# Reading a minibinder interface on transketolase

The binder covers a mixed surface on transketolase from Tumidithrix elongata, or on what may be one domain of it. Nonpolar side chains from strands and a helical stretch lie beside a glycine-rich loop and an arginine-bearing segment. The binder itself is a helical protein of 67 residues. All structures and binding changes here are computed, and none has been checked by measurement.

Target sequence: MLAVSTLSVLPTKVYAHEVEVSGDVGGLIHLEPNDNPVAGKPTQVWIALTKRGGEIIPLEQCDCILEVRTKPFRLSSVPIFPTLKPTSAERYRGIPGAEVIFPHIGRYELQLSGKPKAGADFSPFVLNFEVTVATGRG

Starting binder: NKIKIVLEIYEEFQKNPENFDENLDKLEKYGFIDADQLREQAKDMSEEEKKSYFEDMVQIILAFLEQ

Co-folded model of the target and the binder:
């Protein structure tokens, strides 16, 4: 039972880039600009969501919810539920994307959860991505 | 030992990234992917986009193997 949250050692990748899996669904998160979010400023977030075997799951096939919470969780902090929209980013089309404004410097958990819409073939999933916001509004 | 196989295929791909289809076939040989599905997803990608797509797929495969 080792939950290995490995930093990718593959050359040329930006450090905020993270991969998570849940059952037969995987996700690769990216934050613009440069995977270096700035607190108080808009950050474009997108997730390349896949089945096992690599086929992309477009947002239109998913009843998906994105939730953003501070880490550690504080009862005084209200979670953010950014609006997901189909997004074209890099080589991907129609993937989950959202604009997120992180209110303060700190650690956050971005949780993408979802279940298939009728006709889609993947298992319900919960993907948790850790994002550290190191610059901007304190 | 599947992780070692994936890493070896990735190293070969990095040396000769022009061989996208051949390297997908290698991944499929060991049951990691459906090569026809990935070729369809990549059909309109440039060579640079295919390189990045292959790298993303390797990361996802490794994440599933480490699960």
């Amino acid at each position: 039972m080792l939950a290995v949250s490995t930093l990718s050692v593959l050359p040329t990748k930006v450090y905020a880039h993270e991969v998570e899996v849940s059952g037969d669904v995987g996700g690769l998160i990216h934050l613009e600009p440069n995977d270096n979010p700035v607190a108080g400023k808009p950050t474009q977030v997108w997730i390349a969501l896949t089945k096992r075997g690599g086929e992309i799951i477009p947002l239109e096939q998913c009843d998906c919810i994105l939730e953003v919470r501070t880490k550690p969780f504080r009862l005084s902090s209200v979670p953010i539920f950014p609006t997901l929209k189909p997004t074209s980013a890099e080589r991907y089309r129609g993937i989950p994307g959202a604009e997120v404004i992180f209110p303060h410097i700190g650690r956050y958990e971005l949780q993408l959860s979802g279940k298939p819409k009728a006709g889609a073939d993947f298992s319900p999933f919960v993907l948790n991505f850790e994002v550290t916001v190191a610059t901007g509004r304190g | 030992n599947k992780i070692k196989i994936v890493l070896e295929i990735y190293e070969e791909f990095q040396k000769n990234p022009e061989n996208f289809d051949e390297n997908l076939d290698k991944l499929e040989k060991y049951g990691f992917i459906d090569a026809d599905q990935l070729r369809e997803q990549a059909k309109d990608m440039s060579e640079e986009e295919k390189k990045s797509y292959f790298e993303d797929m390797v990361q996802i495969i490794l994440a599933f193997l480490e699960q």

Every edit is to the binder, and each candidate is built on and compared with the best design so far.

## Candidate 1

Problem: What does M57→Q, in helix 4, do to predicted binding?

Solution: Predicted binding is improved. Methionine rests against target G54, whereas glutamine only grazes G54 and Y92. Meanwhile, binder Q41 gains a hydrogen bond to the G54 backbone. Glycine leaves its backbone accessible, so polar neighbors may suit this loop. Q57 is carried forward.

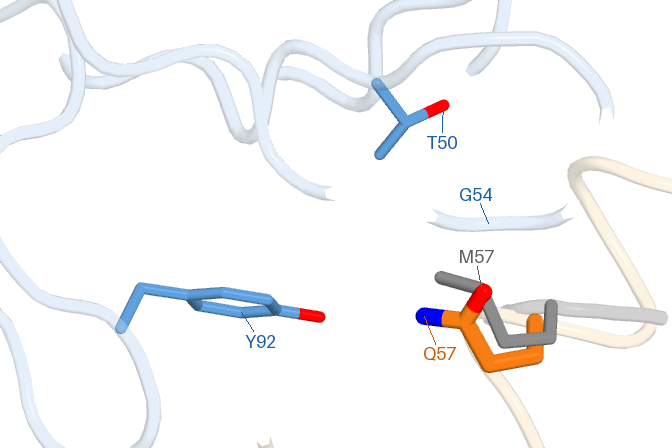
M57→Q near target T50, G54 and Y92, with the old side chain gray, the new one orange and target residues blue. Only one of the repeated predictions is pictured each time, with dashes for its possible hydrogen bonds; the text follows the consensus of the predictions, so the two can differ.

## Candidate 2

Problem: How does A63→S, late in helix 4, fare?

Solution: It is disfavored by the calculation. Alanine and serine both lie against target V19, so the contacts alone give no explanation. A hydroxyl may be poorly suited beside valine, and serine supports a helix less well. A63 stays.

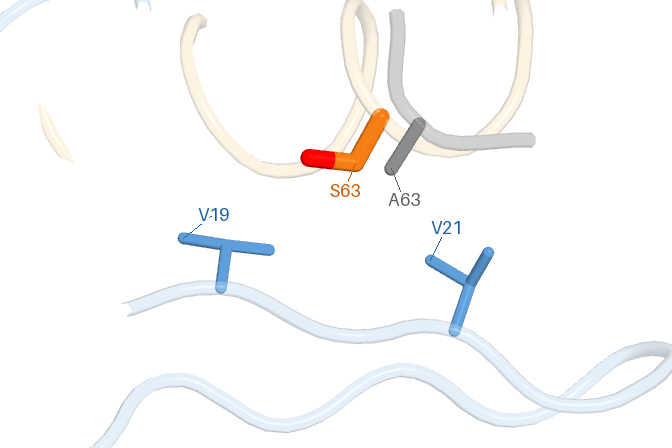
A63→S beside target V19 and V21.

## Candidate 3

Problem: Is Y10→R/E55→D/Q59→I/F64→L expected to help or hurt?

Solution: It is expected to hurt, and is dropped. I59 adds target Y15 to the V19 contact, but L64 keeps only V21 and D24, giving up phenylalanine's reach to V25, G26 and R52. Positions 10 and 55 lose faint contacts with the target around K13. Reduced coverage at 64 is a plausible cause, though no edit is isolated.

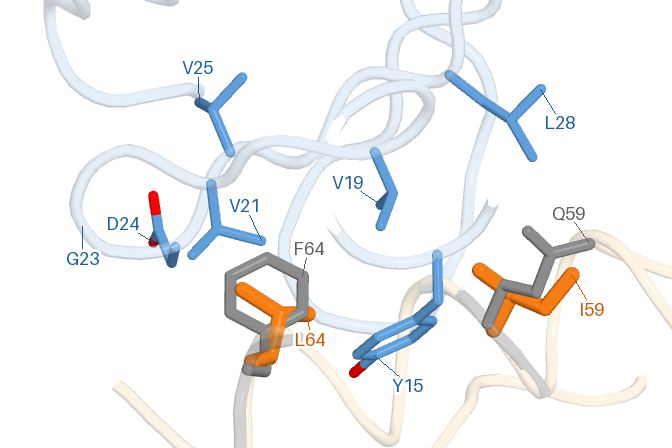
F64→L and Q59→I near target Y15, V19, V21, D24 and V25.

## Candidate 4

Problem: What follows from M45→Y/Q57→M/Q59→V/F64→H?

Solution: Predicted binding is greatly reduced, despite new contacts. Y45 hydrogen-bonds to the backbone of target R91, H64 to that of G23, and V59 reaches V14. However, H64 leaves G26 and R52, and with methionine back against G54, binder Q41 loses its hydrogen bonds to the G54 and I56 backbone. That echoes Candidate 1, although the other edits may contribute. None is kept.

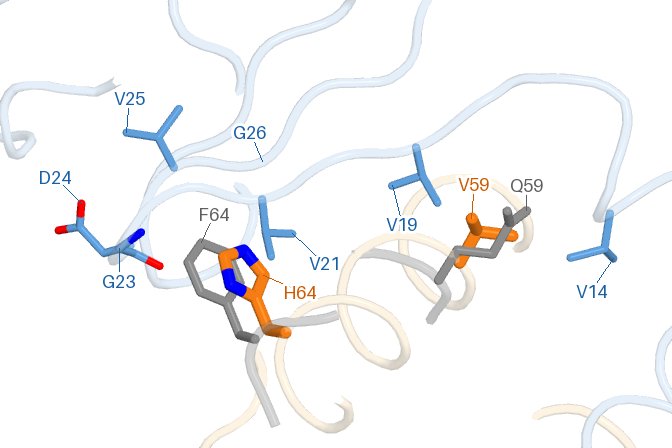
F64→H and Q59→V near target V14, V19, V21 and G23.

## Candidate 5

Problem: How does the calculation treat Q41→Y, in helix 3?

Solution: It favors the edit. Glutamine hydrogen-bonds to the backbone of target G54 and I56 and lies along E55 and I56. Tyrosine gives up those bonds but keeps the I56 contact and settles against R93, with hydrogen bonding that involves each residue's backbone. A flat ring with a polar tip plausibly suits this mix of nonpolar surface and backbone. Y41 is carried forward.

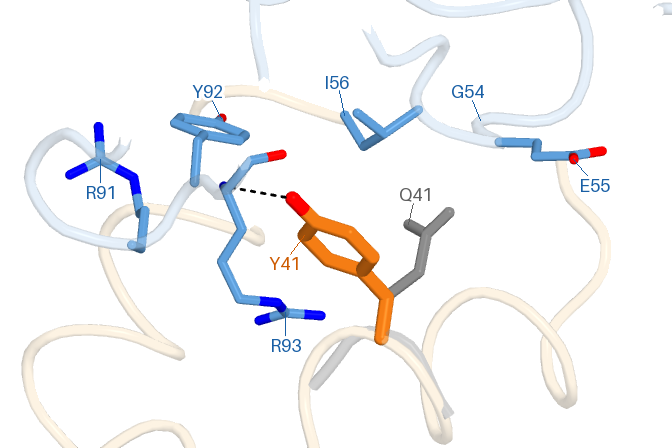
Q41→Y among target G54, E55, I56 and R93.

## Candidate 6

Problem: What is the effect of Y10→L, in helix 1?

Solution: Predicted binding is essentially unchanged. The tyrosine only brushes target L10, and leucine has no lasting contact, so there is apparently little to lose. The edit is not adopted here.

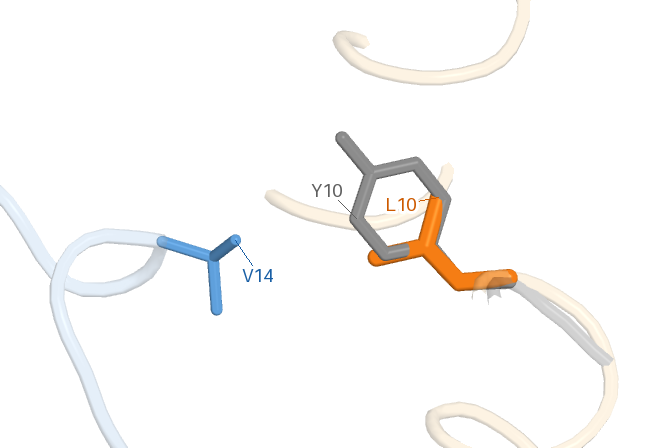
Y10→L near target V14, with the old binder laid onto the new pose.

## Candidate 7

Problem: How does E49→W/S52→W/D56→M/Q67→W turn out?

Solution: It is strongly disfavored by the calculation, which cannot place the binder reliably. Before the edits, E49 and S52 flank target R91, and Q67 touches V21. Binder D56 forms a salt bridge with R91, hydrogen-bonds to Y92 and contacts L28. Methionine cannot replace that charge pairing, and the tryptophans may crowd the arginine, but these effects cannot be separated. The set is discarded.

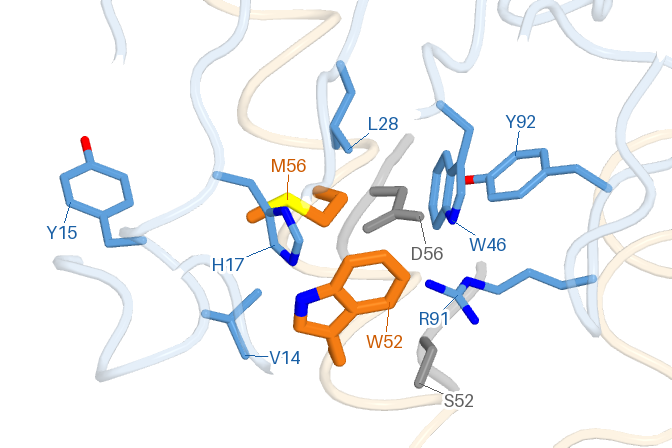
D56→M and S52→W near target L28, R91 and Y92.

## Candidate 8

Problem: Does S52→A, in helix 4, alter predicted binding?

Solution: It stays about the same. Alanine sits against target R91 just as serine does, suggesting that the hydroxyl is dispensable. The best design so far keeps S52.

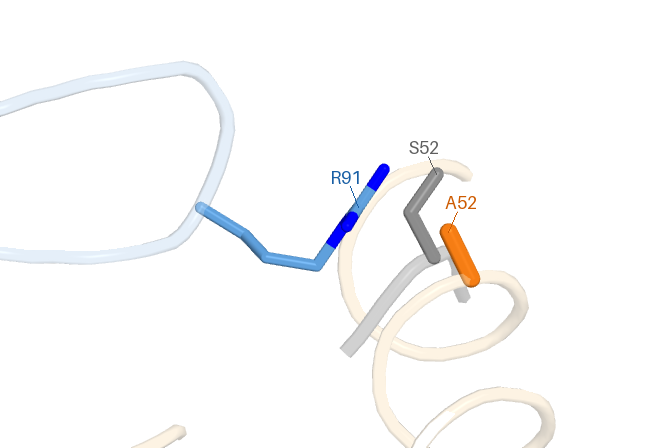
S52→A beside target R91.

## Candidate 9

Problem: What comes of L62→F, in helix 4?

Solution: The calculation is roughly indifferent. Neither side chain holds a contact with the target, and a new contact between binder Y53 and target R91 brings no clear benefit. L62 stays.

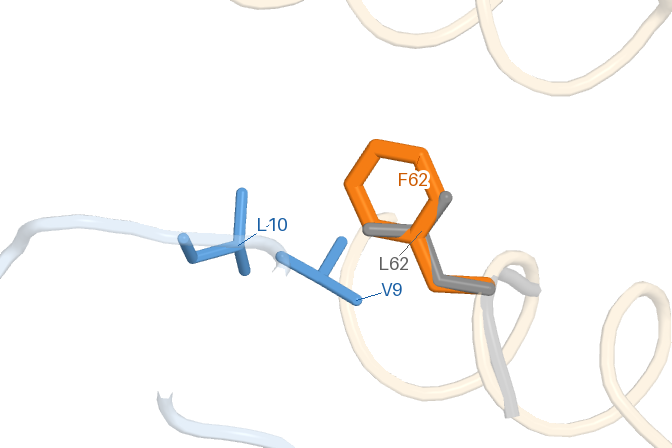
L62→F with target V9 and L10.

## Candidate 10

Problem: Is L7→K/K29→E/I33→K/E55→K predicted to strengthen or weaken binding?

Solution: It is predicted to weaken binding sharply. L7 lies on target V9 and L10, I33 lies on G53, and E55 grazes K13, but none of the lysines keeps these contacts. Position 29 remains off the interface. The binder shifts, losing the backbone hydrogen bond from its D34 to target G53 and the contact of its S52 with R91. Added positive charge may be unwelcome near the target's basic residues. The edits are dropped.

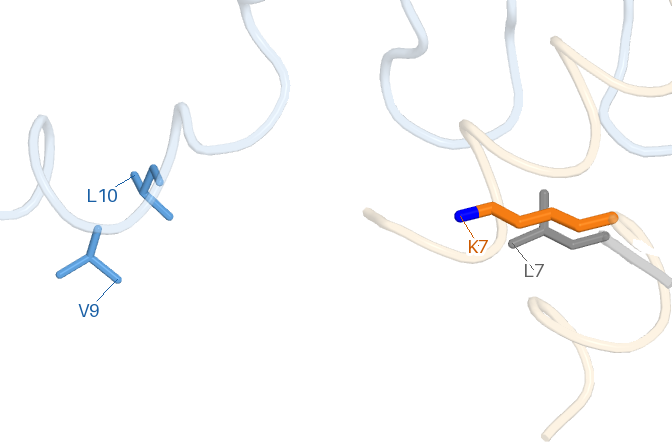
L7→K near target V9 and L10.

## Candidate 11

Problem: What does the calculation make of Y10→M/Y41→M/V58→T/F64→K?

Solution: Predicted binding falls steeply, and no dependable pose emerges. Positions 10 and 58 have little or no target contact to lose. In contrast, Y41 holds target I56 and R93, while F64 covers V21, D24 through G26, K51 and R52. Removing both rings, and putting a charge by the valines, probably undermines separate parts of the interface at once. Nothing is retained.

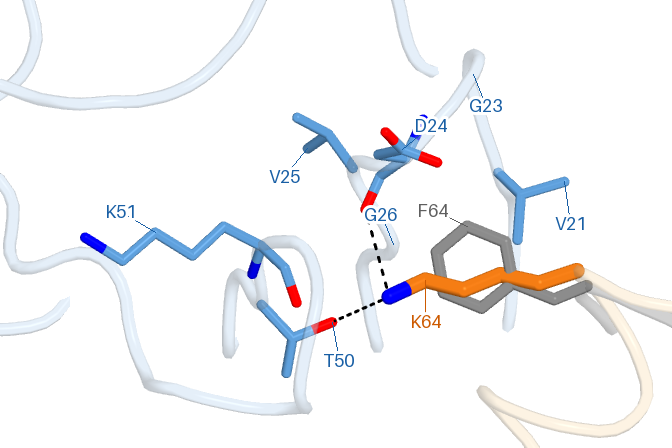
F64→K near target V21, D24, V25, G26 and K51.

## Candidate 12

Problem: How does Y10→L/I33→V/S52→A/F64→M compare?

Solution: It is favored by the calculation. M64 keeps target V21, D24 and V25 while releasing G26, K51 and R52, and binder I60 gains contact with T50. V33 touches G53 more lightly than isoleucine, A52 stays on R91, and L10 is off the interface. The edits at 10 and 52 are neutral alone, which points toward 33, 64 or the combination. Flexible methionine may let helix 4 seat better. All four edits are carried forward.

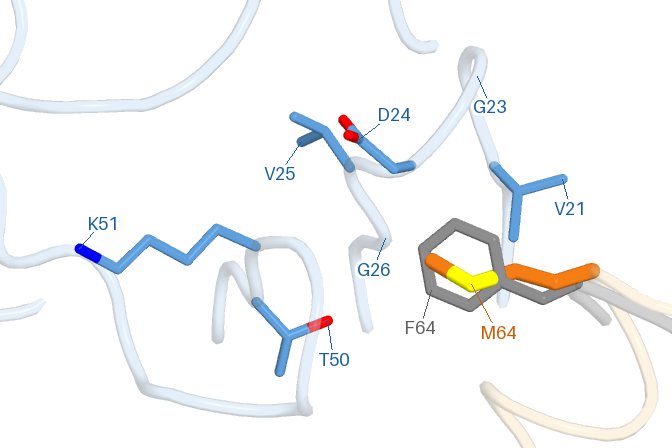
F64→M near target V21, D24, V25 and T50.

## Candidate 13

Problem: What happens with Y41→W, in helix 3?

Solution: The edit is expected to hurt badly. Tryptophan still lies against target I56 and R93, but the hydrogen bonding to R93 disappears and the binder moves. Binder Q57 loses its hydrogen bond to the G54 backbone, Q59 leaves Y15, and I60 leaves T50. Since this is a lone edit, it suggests that tyrosine's shape and hydroxyl matter beyond simple aromatic character. Y41 stays.

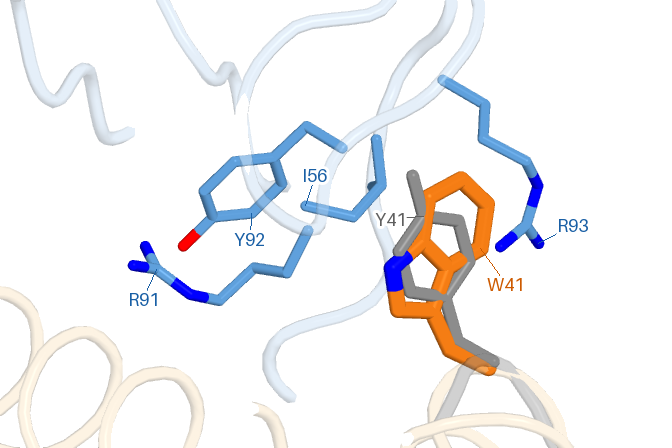
Y41→W beside target I56, R91, Y92 and R93.

## Candidate 14

Problem: Where does Y41→N/Y53→F/E66→Q/Q67→Y leave predicted binding?

Solution: It is much reduced. The short N41 merely skims target G54 and I56 and no longer reaches R93. F53 stays on Y92, Q66 remains off the interface, and Y67 adds contact with S22 and G23. The pose shifts, binder Q57 loses its bond to G54, and M64 trades target D24 for R52. Losing Y41 is the likeliest cause, though it is not isolated. The set is rejected.

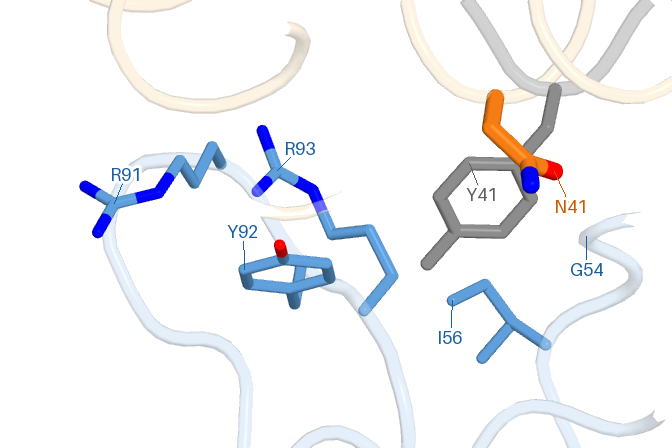
Y41→N near target G54, I56 and R93.

## Candidate 15

Problem: Does the calculation favor or disfavor L38→Y/Q59→V/L62→V/A63→V?

Solution: It strongly disfavors the set. Y38 gives up leucine's contact with target G54, and binder Q57 loses its hydrogen bond there. V59 exchanges target Y15 for V14, V63 presses more closely on V19 and V21, and V62 makes no lasting contact. Binder Y53 newly reaches I56. The disturbed loop contacts may be responsible, as may the valines, which suit helices poorly. None is adopted.

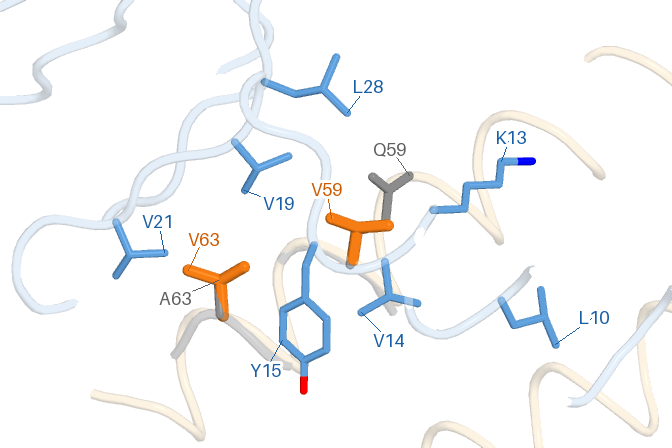
Q59→V and A63→V near target V14, Y15, V19 and V21.

## Candidate 16

Problem: What is predicted for L10→Q/M45→L/M64→Q/Q67→I?

Solution: These edits are predicted to weaken binding. Q64 keeps only target V21, leaving D24 and V25, while I67 cannot make glutamine's hydrogen bond to the G23 backbone. Binder Q59 also leaves Y15. L45 still touches R91, and position 10 remains uninvolved. A looser hold at the binder's C-terminal end is a reasonable inference. The best design so far stands.

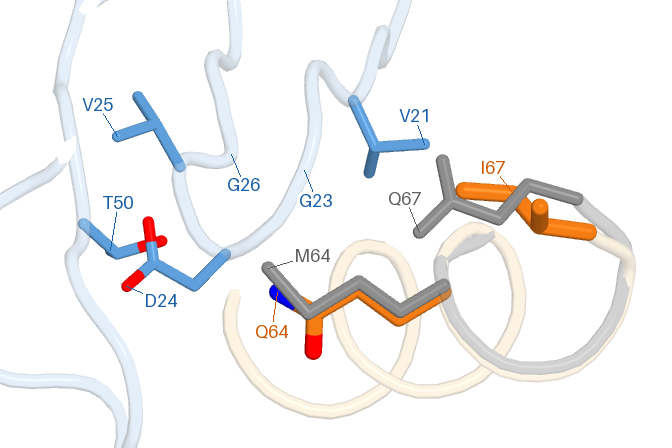
M64→Q and Q67→I near target V21, G23, D24 and V25.

## Candidate 17

Problem: How does V33→Q/L38→V/L62→F/A63→K fare?

Solution: It is expected to hurt considerably, and is dropped. Q33 skims target G53 and G54, V38 stays on G54, and F62 is off the interface. K63 spreads over V19, E20 and V21, where alanine scarcely touches. Binder Y53 and M64 gain target I56 and R52, respectively, but Q59 leaves Y15 and I60 leaves T50. The long lysine may push helix 4 out of place, though the blame could be shared.

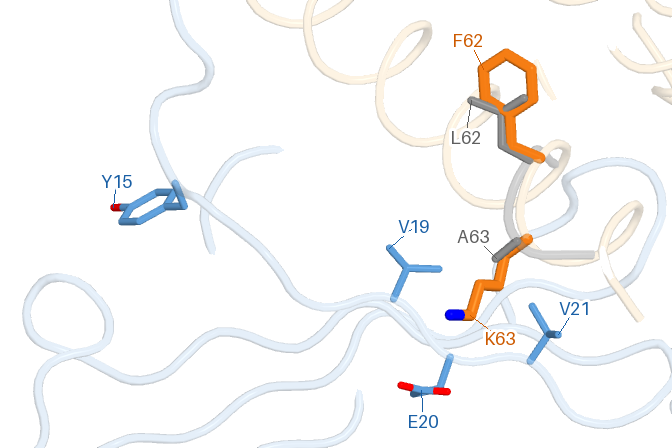
A63→K and L62→F near target Y15, V19, E20 and V21.

## Candidate 18

Problem: What does L7→E, in helix 1, do?

Solution: Predicted binding is about the same. In this design, neither leucine nor glutamate stays in contact with the target. Binder I60 loses target T50, so that loss alone need not be costly. L7 is kept.

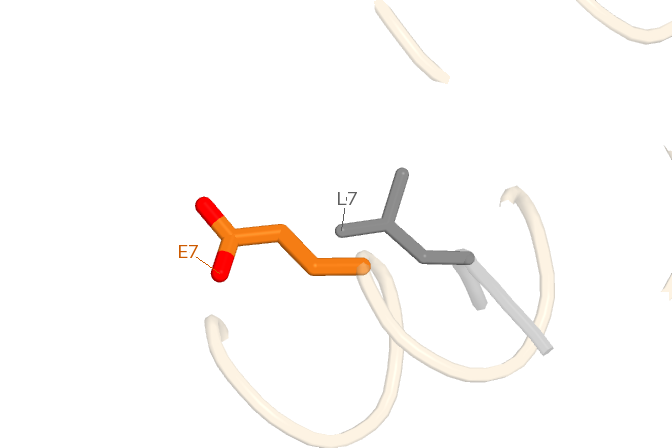
L7→E, with no target residue close enough to be drawn.

## Candidate 19

Problem: What results from Y41→Q/A52→W/Q59→W/M64→N?

Solution: Predicted binding is severely reduced, and the binder's placement becomes uncertain. The edits remove Y41 from target I56 and R93, and M64 from V21, D24 and V25. They also put bulky tryptophans where A52 meets R91 and Q59 meets Y15 and V19. Lost packing and crowding could both contribute. The set is discarded.

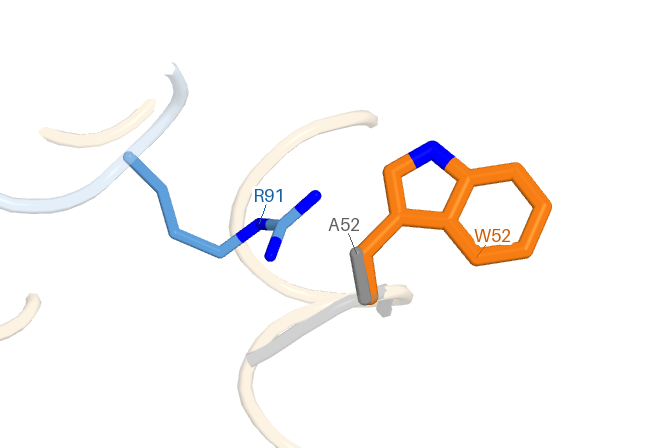
A52→W beside target R91, with the variant laid onto the earlier design's pose.

## The resulting design

The overall best is Candidate 12, which differs from the start by Y10→L/I33→V/Q41→Y/S52→A/M57→Q/F64→M. Its predicted binding is greatly improved, and its interface is modelled with confidence.

Final binder: NKIKIVLEILEEFQKNPENFDENLDKLEKYGFVDADQLREYAKDMSEEEKKAYFEDQVQIILAMLEQ

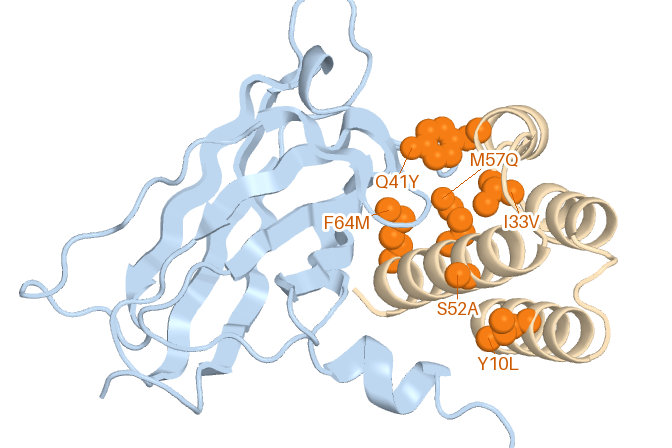
The whole final complex, with the target pale blue, the binder pale orange and side chains that differ from the start as orange spheres.

## What this target wants from a binder

The predictions favor tyrosine at binder position 41, packing on target I56 and R93 and hydrogen-bonding to R93, and glutamine at 57, facing the G54 backbone. The favored design also holds that loop through L38 and the backbone of D34. Around target R91 and Y92, it keeps an acidic D56, an aromatic Y53 and a small residue at 52, flanked by M45 and E49, although D56 is never tested alone.

Along target Y15, V19, V21 and V25, the predictions favor Q59, nonpolar I60 and M64, a small alanine at 63, and Q67 bonding to the G23 backbone. Positions 7, 10 and 62 tolerate the single edits tried.

The clearest things to avoid are tryptophan at 41 and serine at 63. Combined edits also caution against bulk at 52 or 63, polar residues at 64, removing the charge at 56, and adding several lysines near the interface. New contacts do not by themselves improve predicted binding, especially when existing backbone hydrogen bonds are lost and nothing takes their place.